Y100, an exposed aromatic residue on a helix near the target's C-terminal end, was the most distinctive feature of this binding site. Beside it on the same helix lay the negatively charged E101, followed by the small polar residues S104 and T105. The target was a PilZ domain-containing protein from Alphaproteobacteria; many PilZ domains are known to bind the bacterial messenger cyclic di-GMP. The binder was a nanobody, which meets its target mainly through three loops, CDR1, CDR2 and CDR3. No laboratory measurements entered this work: the structures and the binding outcomes were all computed.

Target sequence: MRPCVNFGSNLAYSEIRREGREDVYYRARAFGPDAKQLNFIIVNISPHGLMARCDDAFETGARIRVVLPHAGTVVADVRWALGGRIGCQFERAIDLASYYELISTMVKAK

Starting nanobody sequence: EVQLVESGGGLVQAGESLRLSCAASGSIASMNFIGWYRQPPGKQREGVAAIPPRFPNWYAESVKGRFAISKANAKNTVYLQMNSLRPEDTAVYYCKVLRGIDGYWGQGTQVTVSS

Structure prediction before any mutation:
């Protein structure tokens, strides 16, 4: 068995570089292409993209804005949408110092 | 409120080492992020090294292999060991911690590396 075993729906998601990708559960402020606020719960994030629970329909290539702690508002391109989840790639990767501040906020302490 | 005081900066020659310390007024065991940043002359502040919770220590590519971040919880102190210093490492160095979503910065310590 290759050590790169994927769980759940991530097989369709991609190619993905596994660097820094973390499972989270974070309700974020997010806005669709029409600036309408979305119900948007980030369930997976890396410096290059995220997966979120979001019931709104988007075509591939739609641009959404997501407010991230310590990283400001980022633009994310929708790569896929299926089953109430969407996968997005950031137009510009989050710089790693900001990303580690961000992930430190998103990961619950026990 | 957390107060942070950096120390250990100074003037050194290229190739030498320095150890920076950051003393915290509160328990660093309760911090969910600890990091070192630097501001080179005329440039924006940039991240250098971090201890995020439940993740490996992070280092900027320019310092990886030369710098090491660590902490001593019993002393409420964070350290940055800087080896093989280069003139490009010249900057004011700051420590930062997060407690929850709140960020706290030290006042900074100057590091100057001459060739």
């Amino acid at each position: 068995m290759r050590p790169c075993v994927n769980f759940g729906s991530n097989l369709a998601y991609s190619e993905i570089r596994r660097e820094g990708r973390e499972d989270v559960y974070y309700r974020a402020r997010a806005f669709g292409p029409d600036a309408k606020q979305l119900n948007f719960i980030i369930v997976n994030i890396s410096p290059h993209g995220l997966m979120a629970r979001c019931d709104d329909a988007f075509e591939t290539g739609a641009r959404i804005r997501v407010v991230l702690p310590h990283a400001g508002t980022v633009v994310a391109d929708v790569r896929w949408a299926l089953g109430g989840r969407i996968g997005c790639q950031f137009e510009r990767a989050i710089d790693l110092a900001s990303y580690y501040e961000l992930i430190s906020t998103m990961v619950k302490a026990k | 409120e957390v107060q942070l005081v950096e120390s250990g900066g100074g003037l050194v020659q290229a190739g030498e080492s320095l150890r920076l310390s950051c003393a915290a007024s509160g328990s660093i065991a309760s911090m969910n992020f600890i990091g070192w940043y630097r501001q080179p002359p005329g440039k924006q502040r940039e991240g250098v090294a971090a201890i995020p919770p439940r993740f490996p220590n992070w280092y900027a590519e320019s310092v990886k292999g030369r710098f090491a971040i660590s902490k001593a919880n019993a002393k409420n102190t964070v350290y940055l060991q800087m080896n093989s210093l280069r003139p490009e490492d010249t900057a004011v160095y700051y420590c930062k911690v997060l407690r929850g979503i709140d960020g706290y910065w030290g006042q900074g310590t100057q590091v100057t590396v001459s060739s």

Residues were numbered sequentially along each chain, not by an antibody scheme. In the starting model, the binder's F33 (CDR1) and its P52, F55 and W58 (CDR2) all packed against Y100. K96 in CDR3 formed a salt bridge with E101, and Y37 in the framework gave E101 a hydrogen bond. N32 in CDR1 was hydrogen-bonded to S104, while L98 in CDR3 rested on H70 and E101. Each design below was compared with the current lead, which at first was this starting nanobody.

The first design carried I to L at position 101, in CDR3. It was inferior by the score, and the lead was unchanged. I101 had made only light contact with the target's H70 and T105, and the model gave L101 no dependable placement. The two side chains are similar in size and greasiness, so the contacts did not explain the loss.

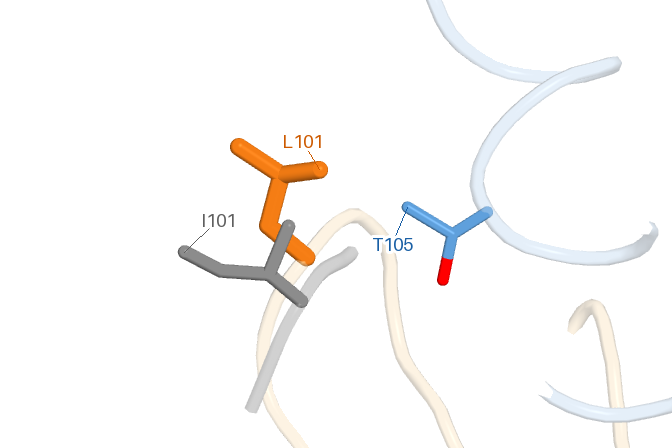
Close-up of I to L at position 101, with the old side chain in gray, the new one in orange and the target's T105 in blue. Dashes in these pictures mark polar contacts in a single prediction; only those that persist from model to model count as bonds in the text.

The next design carried P to I at position 52, in CDR2. It was superior by the score and became the current lead, so I52 was carried forward. P52 had packed on Y100 alone; I52 kept that contact and added S104. Nearby, N32 gained a further hydrogen bond to S104, while P53 lost its contact with that residue. The larger, flexible hydrophobic side chain probably covered more of the helix surface.

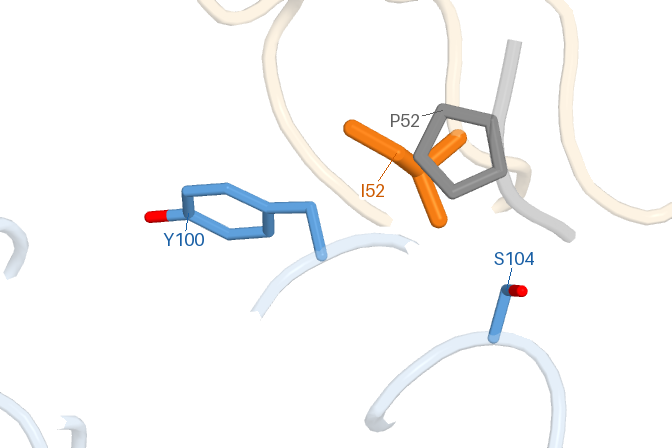
Close-up of P to I at position 52, with the target's Y100 and S104.

Two CDR3 changes followed together: L to I at position 98 and I to L at position 101. The pair was expected to reduce affinity, and the lead stood. I98 still packed on H70 and E101, as L98 had. L101 touched Y26 and P69 lightly in addition to H70 and T105. With old contacts kept and new ones added, the contacts did not account for the result, nor could it be assigned to either change.

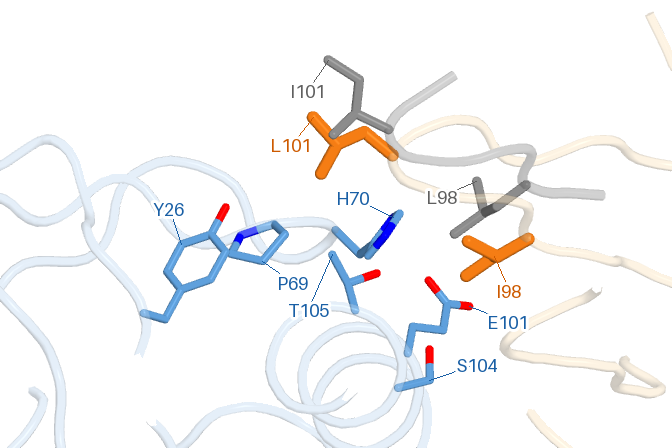
Close-up of L to I at position 98 and I to L at position 101, with the target's Y26, P69, H70, E101, S104 and T105.

In CDR2, F to Q at position 55 was combined with P to N at position 56. This design was predicted to destabilize the complex strongly, and it was set aside. F55 had packed on E22 and I103, whereas P56 had no steady contact with the target. Neither replacement was placed with confidence. Exchanging an aromatic ring for a polar amide at position 55 may have cost hydrophobic packing, though the two changes were not separated.

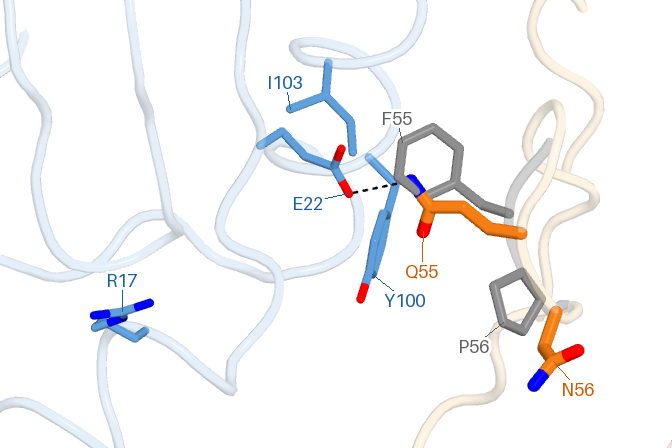
Close-up of F to Q at position 55 and P to N at position 56, with the target's R17, E22, Y100 and I103.

The next design joined N to P at position 32 in CDR1 with L to Y at position 98 in CDR3. By the score it was greatly inferior, and neither change was kept. N32 had hydrogen-bonded to S104 and packed on S104 and K108; L98 had packed on H70 and E101. The model could not position either new residue reliably. Proline's side chain cannot form hydrogen bonds, which may have contributed, but Y98 was an equally open suspect.

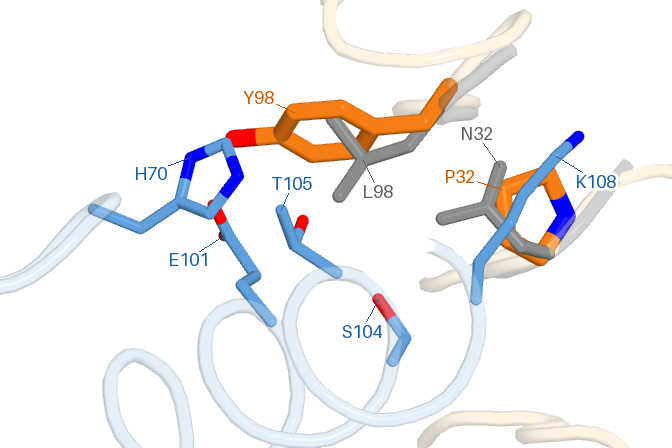
Close-up of N to P at position 32 and L to Y at position 98, laid onto the earlier design's pose, with the target's H70, E101, S104, T105 and K108.

At position 32 again, N to Q was then tried alone. The design was expected to reduce affinity, and the lead kept N32. Q32 still packed on S104, but the hydrogen bond to S104 and the contact with K108 were gone. I52 also lost its packing on S104. Glutamine has the same amide group on a longer side chain, and that extra length may have spoiled the fit of N32.

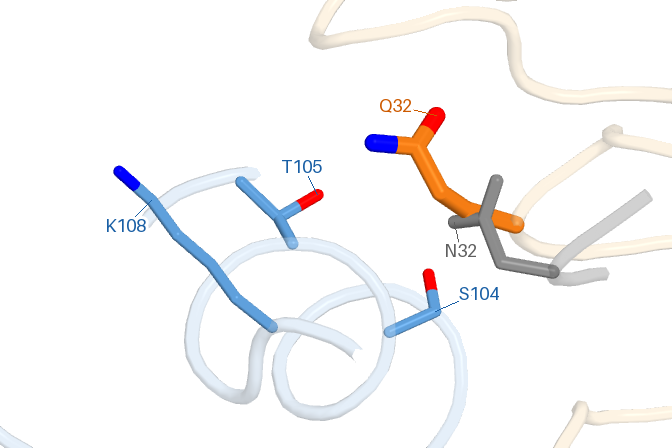
Close-up of N to Q at position 32, with the target's S104, T105 and K108.

N to Q at position 32 returned alongside P to R at position 53, in CDR2. This pair was predicted to stabilize the complex and became the current lead, so Q32 and R53 were both carried forward. Q32 now packed on S104 and hydrogen-bonded to T105. P53 had no steady contact in the previous lead, and R53 only grazed A109. Since N32Q alone had lost ground, R53 appeared to make the difference in the presence of Q32, but its faint contact did not show how. P53R was not tested by itself.

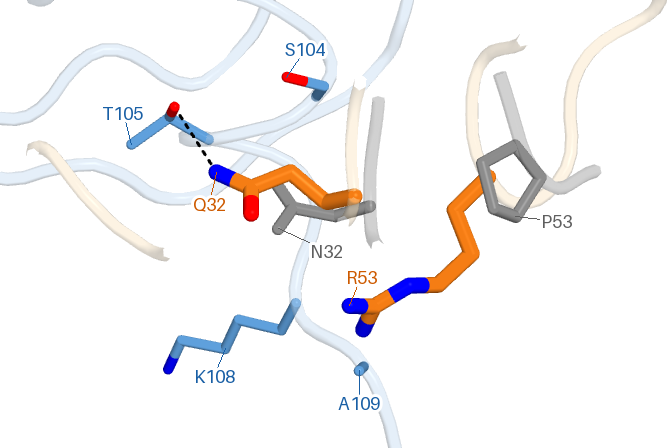
Close-up of N to Q at position 32 and P to R at position 53, with the target's S104, T105, K108 and A109.

The following design reversed position 32, Q to N, and changed F to Y at position 55. It was level with the lead by the score, so Q32 and F55 were retained. N32 recovered its hydrogen bonds to S104 but gave up the one to T105. Y55 gained a hydrogen bond to E22 and still packed on E22 and I103, though contact with V107 was lost, as was F33's packing on S104. Tyrosine keeps the aromatic ring, which may be why the change was tolerated in this pairing.

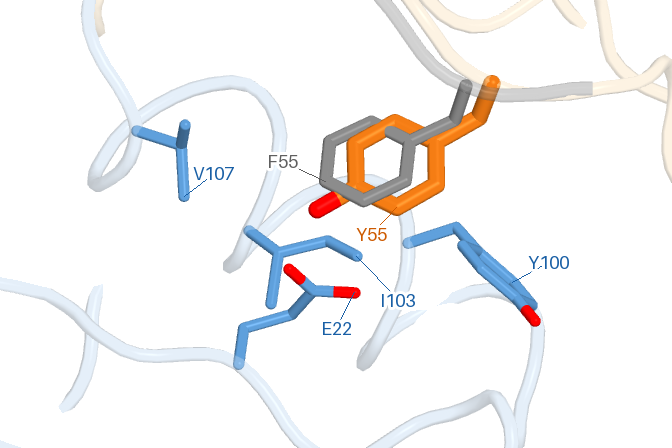
Close-up of F to Y at position 55, with the target's E22, Y100, I103 and V107.

F to A at position 55 was paired with G to A at position 100, in CDR3. The complex was predicted to be severely destabilized, and the lead stayed in place. F55 had packed on E22, I103 and V107, while G100 had only brushed H70 and T105. Neither alanine received a trustworthy position. Losing the large aromatic side chain was a plausible cause, although the added methyl group at position 100 could not be excluded.

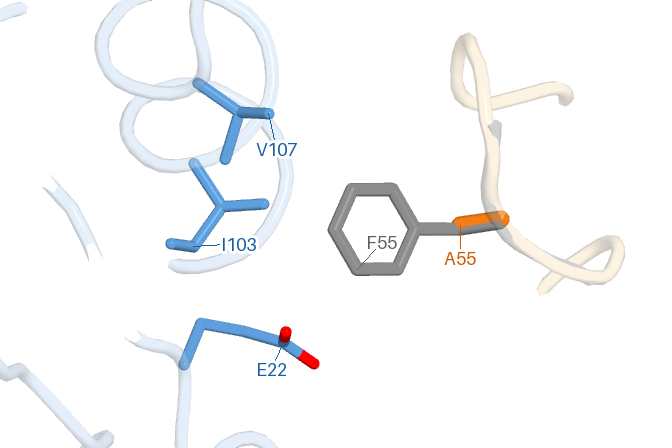
Close-up of F to A at position 55, laid onto the earlier design's pose, with the target's E22, I103 and V107.

A single CDR3 change, K to E at position 96, came next. It was expected to reduce affinity greatly, and K96 was kept. K96 had packed on the target's E101 and formed a salt bridge with it; E96 had no dependable placement. The likely reason was charge: the change replaced an attraction with a repulsion between two negative side chains. Here the effect belonged to one change alone.

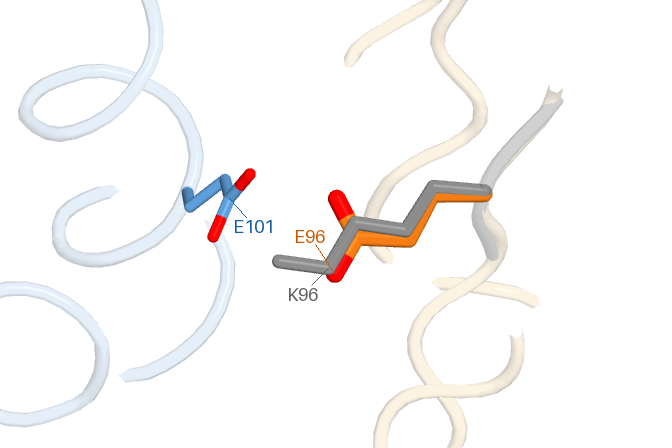
Close-up of K to E at position 96, laid onto the earlier design's pose, with the target's E101.

Two neighbors in CDR1 were changed together, Q to K at position 32 and F to I at position 33. The design was much inferior by the score and was not carried forward. Q32 had packed on S104 and hydrogen-bonded to T105, and F33 had packed on Y100, E101 and S104. The model was unsure of both new side chains. Isoleucine is hydrophobic but has no aromatic ring to set against Y100, a possible cause that this pair could not separate from the new charge at position 32.

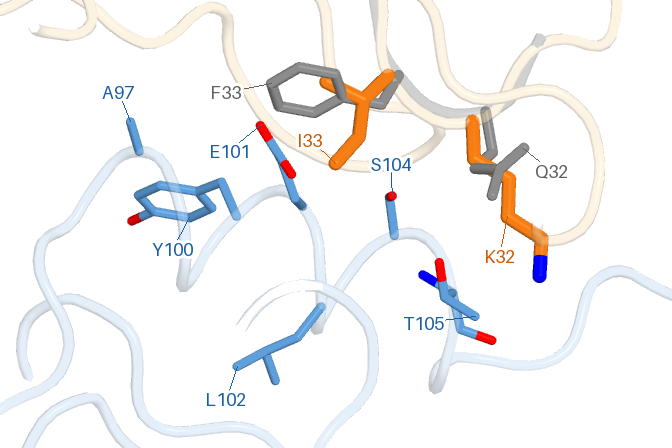
Close-up of Q to K at position 32 and F to I at position 33, laid onto the earlier design's pose, with the target's A97, Y100, E101, L102, S104 and T105.

In CDR2, R to P at position 54 was combined with F to Y at position 55. A large destabilization of the complex was predicted, so R54 and F55 remained. R54 had lightly touched K108, A109 and K110, and F55 had packed on E22, I103 and V107; neither replacement was confidently placed. Because Y55 had been tolerated alongside N32, suspicion fell on P54, which lacks arginine's long polar side chain. That remained an inference, as P54 was not tested alone.

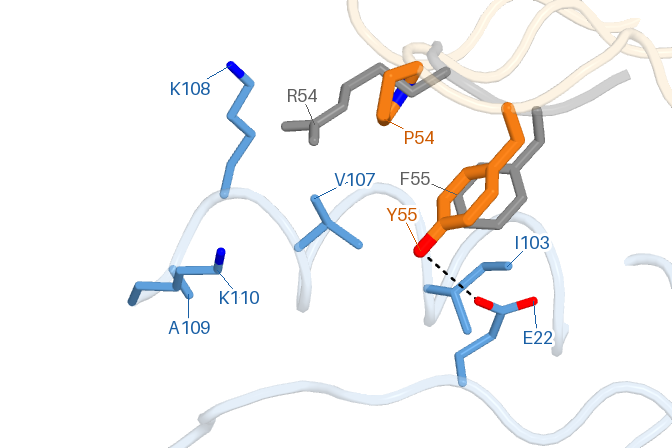
Close-up of R to P at position 54 and F to Y at position 55, with the target's E22, I103, V107, K108, A109 and K110.

F to T at position 55 was joined by I to D at position 101, in CDR3. By the score this design was far inferior, and the lead did not change. The packing of F55 on E22, I103 and V107 and the light contact of I101 with H70 and T105 had no reliable counterparts in the new model. Threonine is smaller and more polar than phenylalanine, which may have weakened the hydrophobic contact. The new negative charge at position 101 may also have mattered.

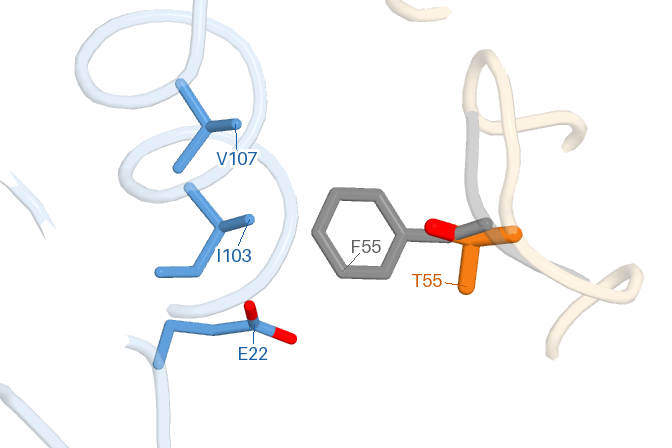
Close-up of F to T at position 55, with the target's E22, I103 and V107.

Next, M to F at position 31 in CDR1 was combined with I to L at position 101 in CDR3. The design was expected to enhance affinity and became the current lead, with F31 and L101 carried forward. Neither M31 nor F31 had a steady target contact. L101 lightly touched Y26, P69, H70 and T105, where I101 had reached only the last two. Yet L101 had made the same light contacts in the earlier pairing with I98, which lost ground. F31 or the altered background may therefore have mattered, and the contacts did not settle which.

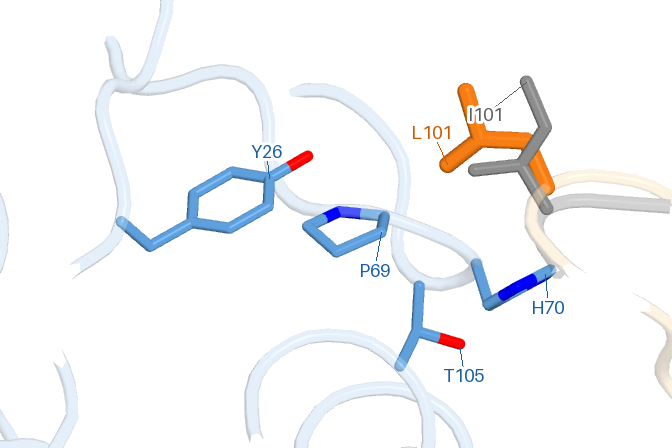
Close-up of I to L at position 101, with the target's Y26, P69, H70 and T105.

F to L at position 33 in CDR1 was paired with F to W at position 55 in CDR2. The complex was predicted to be strongly destabilized, and both phenylalanines stayed. F33 had packed on Y100, E101 and S104, and F55 on E22 and I103. The model offered no firm position for either replacement. Leucine's lack of an aromatic ring and tryptophan's greater bulk were both possible causes, and the pair did not distinguish them.

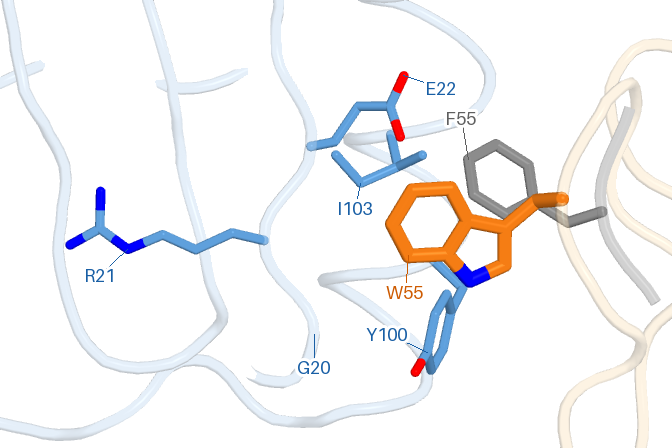
Close-up of F to W at position 55, with the target's G20, R21, E22, Y100 and I103.

The next design carried Q to N at position 32 and I to M at position 52. It was inferior by the score, and Q32 and I52 were kept. N32 formed hydrogen bonds to S104 but lost the one to T105. M52 still packed on Y100 but no longer on S104, whereas I52 had covered both. The lost contacts at the two positions fitted the result without showing which mattered more.

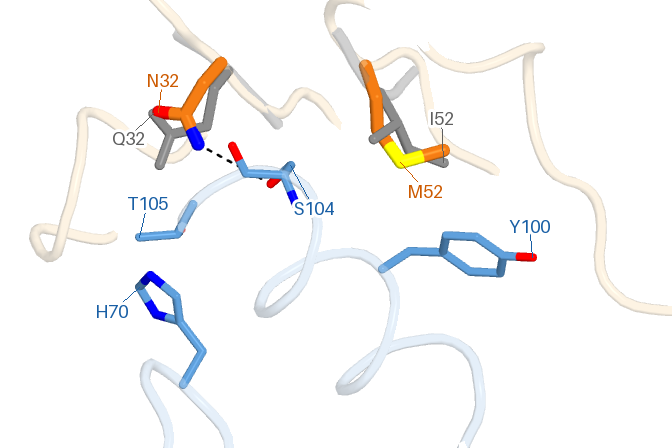
Close-up of Q to N at position 32 and I to M at position 52, with the target's H70, Y100, S104 and T105.

Q to Y at position 32 was then combined with L to Y at position 98. This design was expected to reduce affinity greatly, and neither tyrosine was carried forward. Q32's contacts with S104 and T105 and L98's packing on H70 and E101 were not replaced by any confidently modelled ones. Tyrosine is bulkier than either original residue, so crowding was a reasonable guess, but the two positions could not be judged separately.

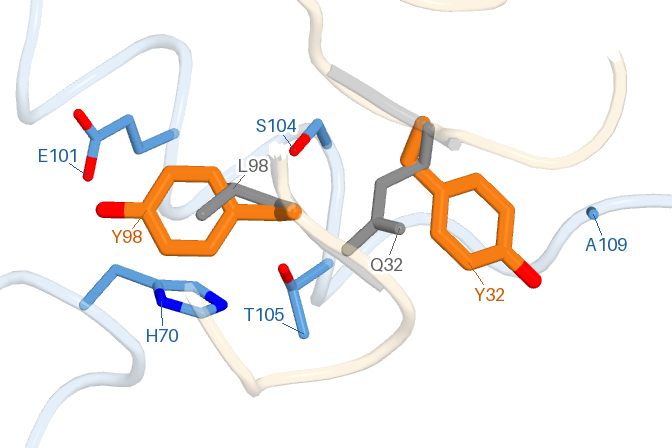
Close-up of Q to Y at position 32 and L to Y at position 98, laid onto the earlier design's pose, with the target's H70, E101, S104, T105 and A109.

Q to L at position 32 was accompanied by D to E at position 102, in CDR3. The predicted destabilization was large, and the lead held. L32 packed on A109 instead of S104, and the hydrogen bond to T105 disappeared, as expected for a side chain with no polar group. D102 had barely reached H70, and E102 made no steady contact. The backbone hydrogen bond from G100 to H70 was also lost. How much each change contributed remained unknown.

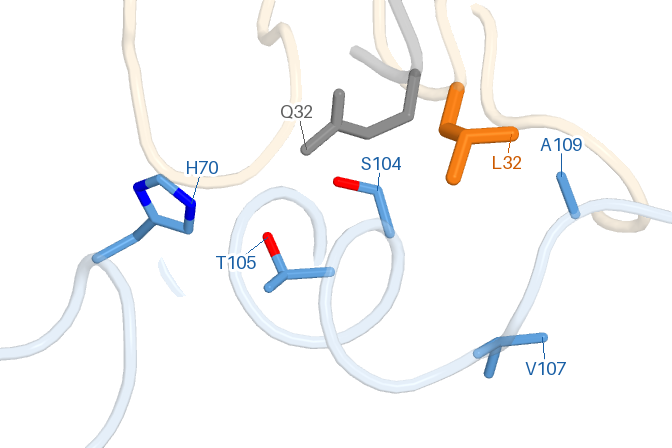
Close-up of Q to L at position 32, with the target's H70, S104, T105, V107 and A109.

Finally, F to L at position 33 was tested alone. It was greatly inferior by the score, so F33 remained. F33 had packed on Y100, E101 and S104, and L33 had no dependable placement. Leucine is still hydrophobic, so the missing aromatic ring was the likelier cause. The result also showed that L33 was enough to account for a large loss when paired with W55, leaving the effect of W55 itself unknown.

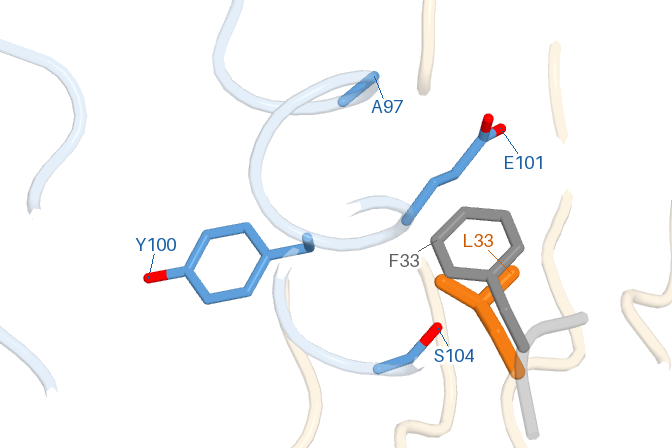
Close-up of F to L at position 33, with the target's A97, Y100, E101 and S104.

The overall best was therefore the design that introduced F31 and L101. Relative to the starting nanobody it carried five changes: M31F, N32Q, P52I, P53R and I101L. It was far superior to the start by the score, although its modelled interface was only moderately confident.

Final nanobody sequence: EVQLVESGGGLVQAGESLRLSCAASGSIASFQFIGWYRQPPGKQREGVAAIIRRFPNWYAESVKGRFAISKANAKNTVYLQMNSLRPEDTAVYYCKVLRGLDGYWGQGTQVTVSS

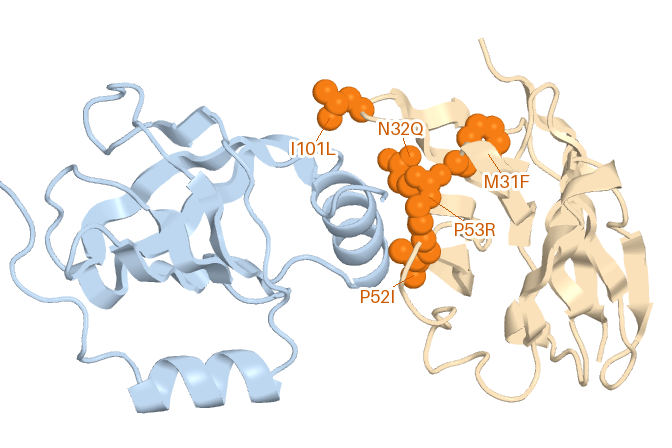
The whole final complex, with the target in pale blue, the nanobody in pale orange and the side chains that differ from the start shown as orange spheres.

Overall, the predictions favored a binder that set hydrophobic side chains around Y100 and a positive charge against E101. The clearest requirements were F33 and K96, since F33L and K96E each caused a large predicted loss alone. Position 33 appeared to need an aromatic residue, and position 96 a positive charge, with a negative one to be avoided. At position 52, isoleucine was favored over proline for its reach across Y100 and S104; methionine gave up S104, but was tested only with a second change. W58 packed on L96, A97 and Y100 throughout the starting and final models and was never varied.

Position 55 seemed to want an aromatic side chain against E22 and I103. Tyrosine was tolerated in one pairing, while glutamine, alanine and threonine appeared only in designs with large predicted losses, each beside another change. Position 32 favored a polar amide facing S104 and T105: glutamine was useful with R53 but not without it, and proline, lysine, tyrosine and leucine all appeared in poor pairings. L98 was best left in place, as isoleucine and tyrosine never accompanied a gain, and proline at position 54 was a risk. The benefits of R53, F31 and L101 depended on their combinations or could not be separated, so they were weaker guides than the aromatic and charged contacts at Y100 and E101.